The binder covers a surface of an SRPBCC family protein where helices, strands and their connecting loops meet. Methionine, phenylalanine, leucine and valine side chains make much of this surface nonpolar, and lysine, arginine and other polar residues lie among them.

Target sequence: MKYTCEITIDLPRDRMVAILDNPENMKHWQRGLESYKQISGQPRQEGAQMELAYQMGKRHLVMVETLIKYNPPHELHTTYDTKGVHNIQKNYFKEVDANTSKWISESEFQFSSFGMKLMGWLMPGAFRKQSQKYLEDFKRFAETGESVAGQ

Starting sequence of the 93-residue minibinder: KSIIDRNIEGMKKRLDDLEVVAEKSGGKKRLSAILKGLKILYKAFVKYVYKAARSGILSRKEAEKLSEDFLQFLEDIAIMFIFFGLGSSNDDN

Folding the sequences together gives this model.
Amino acid sequence: MKYTCEITIDLPRDRMVAILDNPENMKHWQRGLESYKQISGQPRQEGAQMELAYQMGKRHLVMVETLIKYNPPHELHTTYDTKGVHNIQKNYFKEVDANTSKWISESEFQFSSFGMKLMGWLMPGAFRKQSQKYLEDFKRFAETGESVAGQ
Amino acid sequence: KSIIDRNIEGMKKRLDDLEVVAEKSGGKKRLSAILKGLKILYKAFVKYVYKAARSGILSRKEAEKLSEDFLQFLEDIAIMFIFFGLGSSNDDN
């Protein structure tokens, strides 16, 4: 299942990407994030892996992020793995003007479970819609400092 | 308790979780329709699984496997609803 989202952020590209590339900022735009830790390789090294832990209602979720392509400020690509799910995130960053940037997020989900595959078929817009909210939370944090932490 | 009975209890719990998500979403038509369909499948499973096993349509082992698969199916759906009703896999509250 593949889709693309985009968002315009009222910051220079280098600054927007620097905010995005700082793992200490993830809690400010990633709802439910409890912790992250480097588990393989070095930070910002291609092939490096980070474990992310989330509290999502009553469910505790752990996923592994793998850095695939590290080329700021132009692009950052990662994969995310958890039980039954493989996600490929290709992120491209464009200058719109000196003070405005665009984040283009290409997402692919590969489900190994029948139930998840069926949900992707039954709710074709839901994944894209939630990914767009994710980008909107980042925009709000990057532009204004408004954080989802503690909400 | 049998394996089938434990799995039926788990299915009910997952449907209750899904109902909470549907209520928080303001009763969105698509979520409510999916939940209604899942409840129909659940009720049919509960009503007929042992009858199918006794009639020979399913072996006991096949009925246990079906109950395990149906429970896993509902668990996967509940996880997806939680992520996409309240936030993505990288986003929650």

All structures, and all gains, losses and neutral effects, are computed rather than measured. Each mutant is built from and compared with the current lead, initially the starting design.

The first mutant, G85A in binder helix 3, is predicted to leave binding about the same. Alanine generally suits a helix better than glycine, but neither version can be placed reliably on the target, so no contacts can be assigned. The starting design remains the current lead.

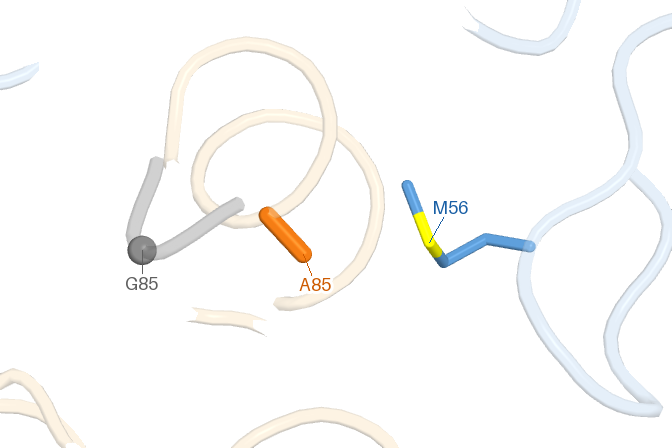
G85A is shown with target Met56, with the old side chain in gray, the new one in orange and target residues in blue. Here and below, any dashes link polar atoms that lie close in one sampled model; a bond that most other predictions lack is treated as absent in the text.

For I82N with L86E, the predicted outcome is no appreciable change in affinity. Two nonpolar side chains, in helix 3 and the following loop, become polar, and the binding geometry stays unresolved. Neither substitution is kept.

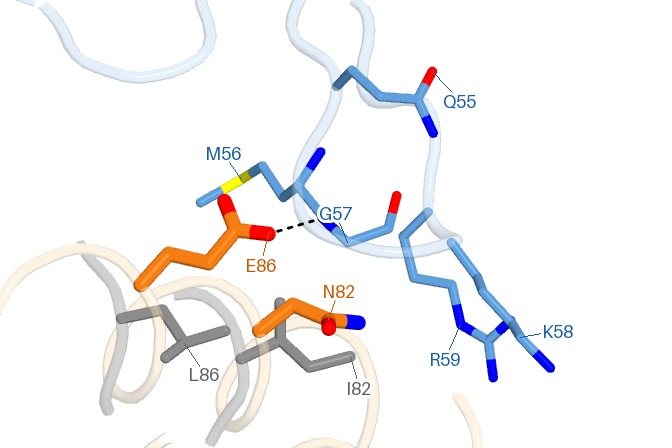
I82N and L86E are shown with target residues Gln55 through Arg59.

With D91Y in the binder's C-terminal loop, the computed affinity holds steady. Exchanging a carboxylate for an aromatic ring still yields no well-defined complex, and Asp91 is retained.

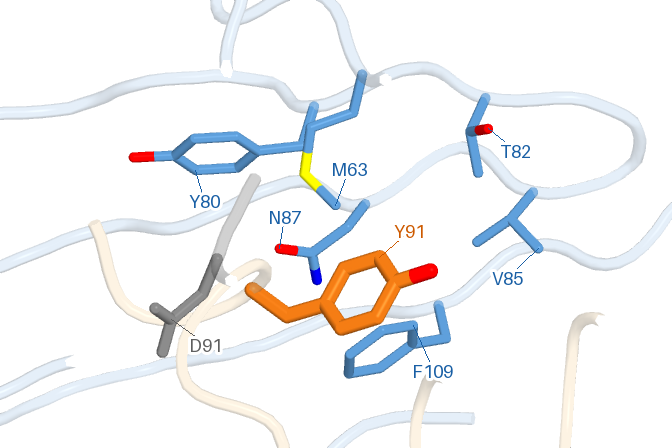
D91Y is shown with target Met63, Tyr80, Val85 and Phe109, with the old binder laid onto the new pose.

Once F84I is introduced in helix 3, binding is expected to increase. The binder now adopts a defined position, with Ile84 against target Met123, Ala126 and Phe127. A compact, branched side chain may fit this nonpolar patch better than a phenyl ring. This mutant becomes the current lead.

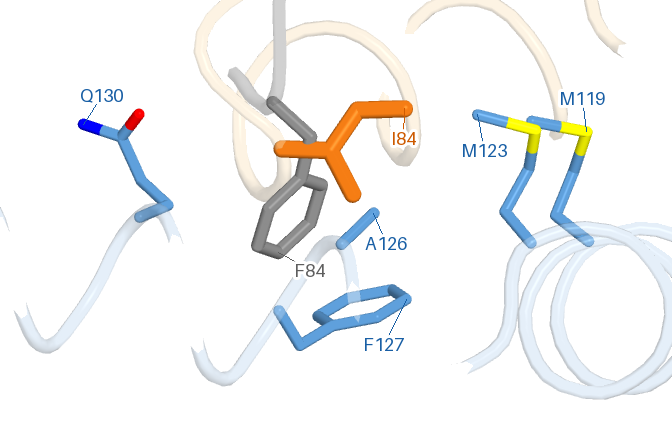
F84I is shown with target Met119, Met123, Ala126, Phe127 and Gln130.

The helix 2 substitution I34Y is predicted to reduce binding. Ile34 rests on target Met119, Leu122 and Met123, whereas tyrosine trades Met123 for Leu118 and hydrogen-bonds to the backbone of target Gly115. Contacts also shift elsewhere: binder Asp17 gains a salt bridge to target Arg59, while binder Arg30 leaves Met123 and binder Gly87 loses a backbone hydrogen bond to target Gly57. The larger ring may displace the binder at a cost the new bonds do not repay. Ile34 stays.

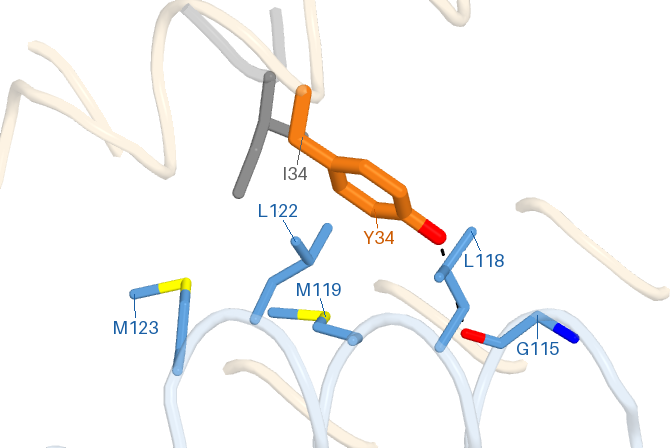
I34Y is shown with target Gly115, Leu118, Met119, Leu122 and Met123.

For F83L in helix 3, the prediction is essentially unchanged affinity. Phe83 contacts target Met63, Thr82, Val85, Phe109 and Phe127; leucine keeps Val85 and Phe127 and adds Leu61. A hydrogen bond forms between binder Gln72 and target Lys83, while that between binder Gly87 and target Gly57 is lost. These changes appear to balance, and the current lead is unchanged.

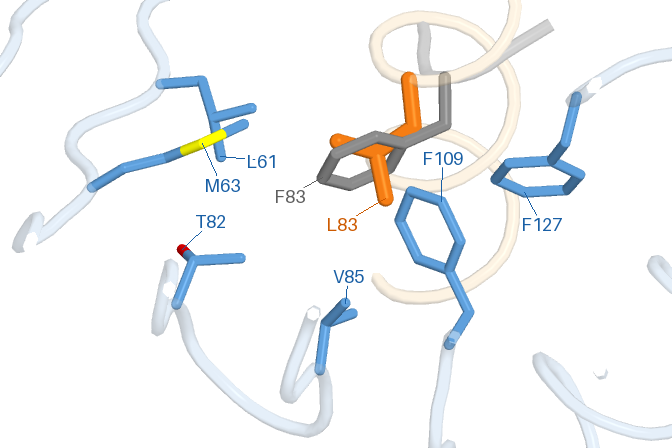
F83L is shown with target Leu61, Met63, Thr82, Val85, Phe109 and Phe127.

When the binder carries I84G, its modelled affinity falls sharply. Glycine removes the side chain that covered target Met123, Ala126 and Phe127, and the complex is no longer well defined. Lost nonpolar packing is a likely cause, perhaps compounded by a less stable helix 3. Ile84 is retained.

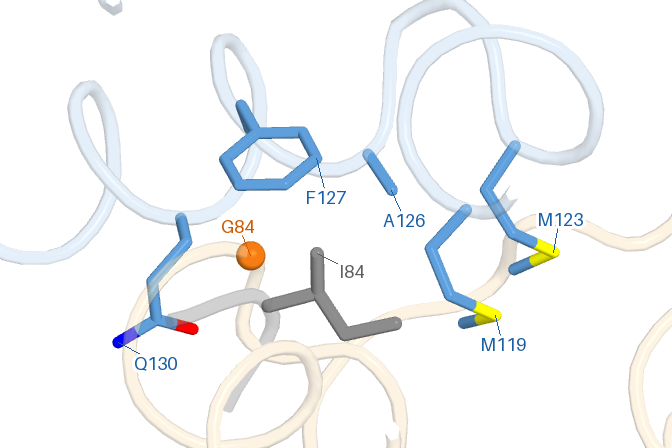
I84G is shown with target Met123, Ala126 and Phe127, with the mutant laid onto the earlier design's pose.

With F81E in helix 3, binding is expected to decrease relative to the current lead. Phe81 lies against target Met119, whereas the glutamate mutant has no reliable placement. A charge is probably poorly tolerated beside this methionine, and the substitution is dropped.

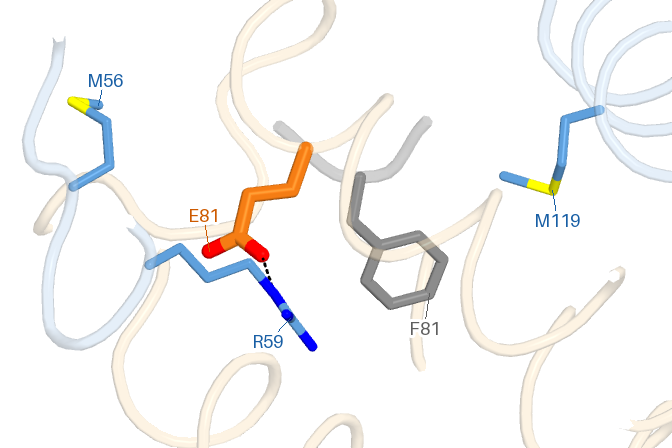
F81E is shown with target Met56, Arg59 and Met119.

The double substitution G27Y and E75D is predicted to enhance binding. Gly27, in the loop between binder helices 1 and 2, has no persistent target contact, but tyrosine reaches Met123 and Ala126. In helix 3, Asp75 preserves the salt bridge that Glu75 made with target Arg59. Binder Leu31 and Ile77 also gain contacts with target Met123 and Gly115, respectively. Wider coverage of the nonpolar patch is a plausible explanation, although the two substitutions are not tested separately. Both enter the current lead.

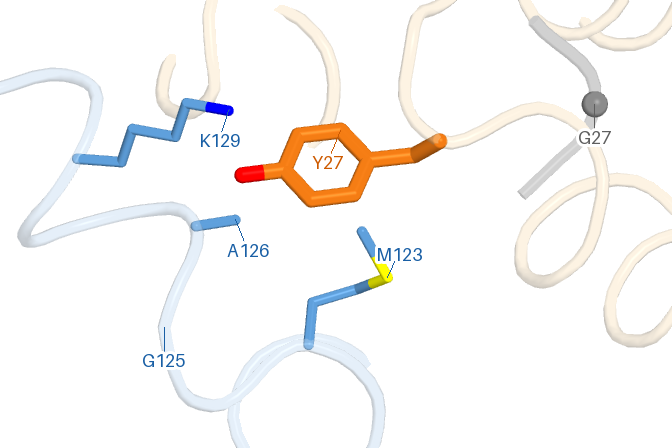
G27Y is shown with target Met123, Gly125, Ala126 and Lys129, with the old binder laid onto the new pose.

For the loop substitutions Y27L and G87Q, the predicted outcome is a loss of affinity. Leu27 only grazes target Met123, where tyrosine covered both Met123 and Ala126. Gln87 settles against target Met56, where glycine merely brushed Met56, Gly57 and Lys58. The loss of the ring may outweigh that new contact, but either substitution could be responsible. Neither is kept.

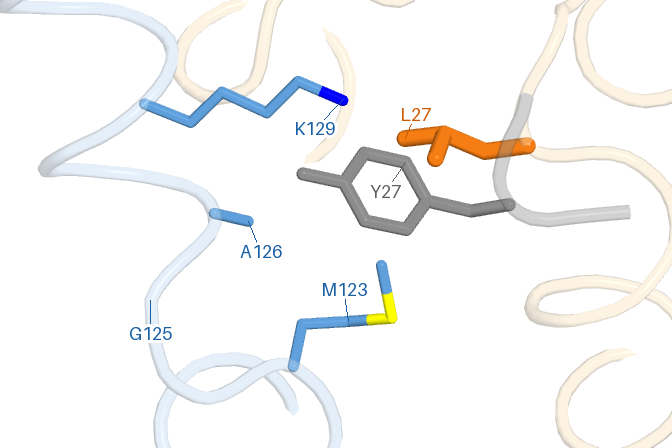
Y27L is shown with target Met123, Gly125, Ala126 and Lys129.

When I84F restores the starting residue, the computed affinity falls. In the current lead Ile84 contacts target Ala126 and Phe127, and phenylalanine reaches Met119 and Met123 as well. Touching more residues thus brings no advantage, which suggests that shape matters more than reach here. Isoleucine stays.

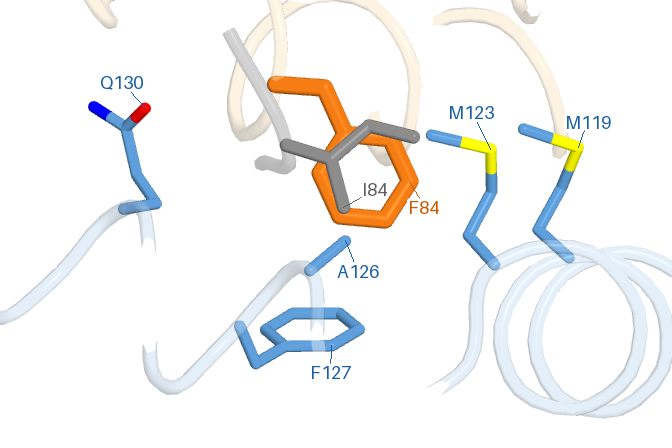
I84F is shown with target Met119, Met123, Ala126, Phe127 and Gln130.

Once I84V shortens the same side chain, binding is expected to decrease. Valine still meets target Ala126 and Phe127, and binder Leu86 gains a contact with target Met56, so the contacts alone do not explain the result. With one carbon fewer, valine may fill the site less completely. It is not adopted.

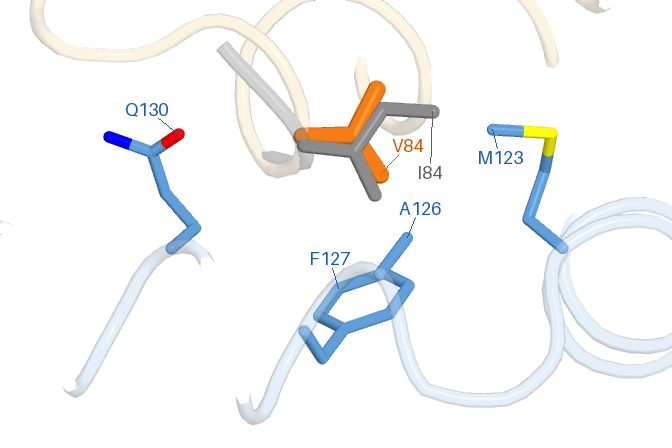
I84V is shown with target Met123, Ala126, Phe127 and Gln130.

F83L, now in a binder carrying Tyr27 and Asp75, is predicted to enhance binding. Leucine gives up target Thr82 and Phe109, keeps Met63, Val85 and Phe127, and adds Leu61. In binder helix 1, Val21 gains contacts with target Met56 and Arg59, and Lys24 with Gly57. The smaller side chain may let the binder settle differently, and its earlier neutral result suggests that the benefit depends on the surrounding sequence. This mutant becomes the current lead.

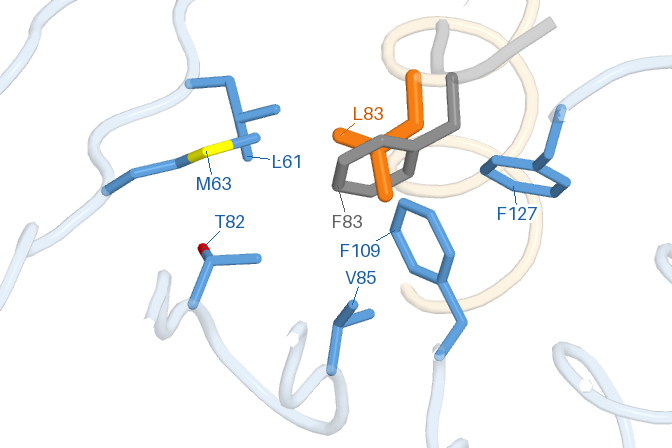
F83L is shown with target Leu61, Met63, Thr82, Val85, Phe109 and Phe127.

For R14V in helix 1, the predicted outcome is a gain of affinity. Arg14 makes no lasting target contact, and valine only skims Arg59. Nearby, however, binder Asp17 now lies against target Arg59 and forms a salt bridge with it. Removing a positive charge may ease repulsion or free Asp17 for this pairing. Binder Phe73 and Leu83 lose their respective contacts with target Leu118 and Met63. Val14 is carried forward.

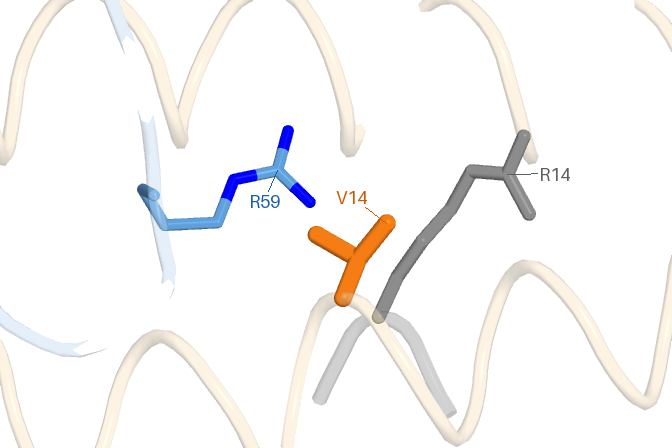
R14V is shown with target Arg59.

With F81L and I84L together in helix 3, the modelled affinity falls sharply. Leu81 makes only glancing contact with target Met119 and Met123, whereas Phe81 sat against Met119. Leu84 still meets target Met123, Ala126 and Phe127 but lacks the backbone hydrogen bond to Gln130 that Ile84 makes in the current lead. Among gains and losses elsewhere, the salt bridge from binder Asp76 to target Lys83 disappears. Helix 3 may be seated less well, though the effect cannot be assigned to either substitution alone. Both are rejected.

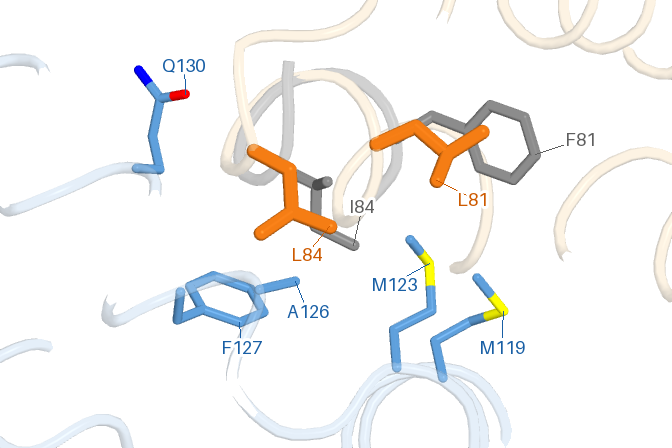
F81L and I84L are shown with target Met119, Met123, Ala126, Phe127 and Gln130.

The best design overall carries R14V, G27Y, E75D, F83L and F84I. It is predicted to bind far better than the starting design, through a confidently modelled interface.

Final sequence: KSIIDRNIEGMKKVLDDLEVVAEKSGYKKRLSAILKGLKILYKAFVKYVYKAARSGILSRKEAEKLSEDFLQFLDDIAIMFILIGLGSSNDDN

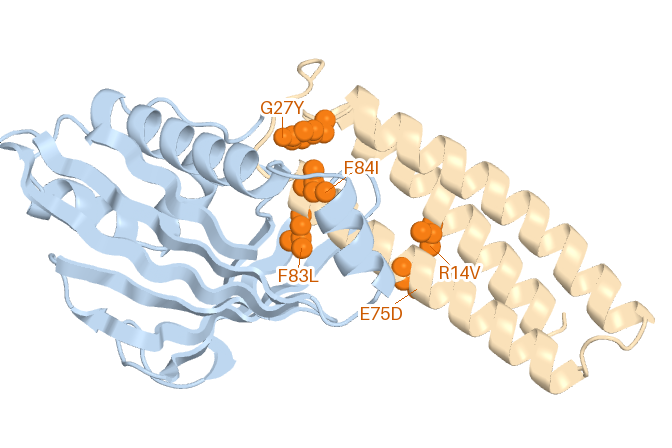
The final complex is shown with the target in pale blue, the binder in pale orange and the side chains that differ from the start as orange spheres.

The predictions favor a binder that lays a nonpolar face of helix 3, comprising Ile77 and residues 79 to 84, across the target's helices and strands. Position 84, against target Met123, Ala126 and Phe127, prefers isoleucine to phenylalanine, valine or glycine. Phenylalanine is the favored residue at 81, on target Met119, and leucine at 83 matches or improves on phenylalanine depending on context. Binder Ile34 and Tyr27 extend the coverage around target Met123, although the support for tyrosine comes only from double mutants.

Around this core, the favored design pairs binder Asp17 and Asp75 with target Arg59 and binder Asp76 with target Lys83, and has valine rather than arginine at 14. The predictions argue against tyrosine at 34, glutamate at 81 and the combination of Leu27 with Gln87, and most strongly against glycine at 84 or leucine at both 81 and 84.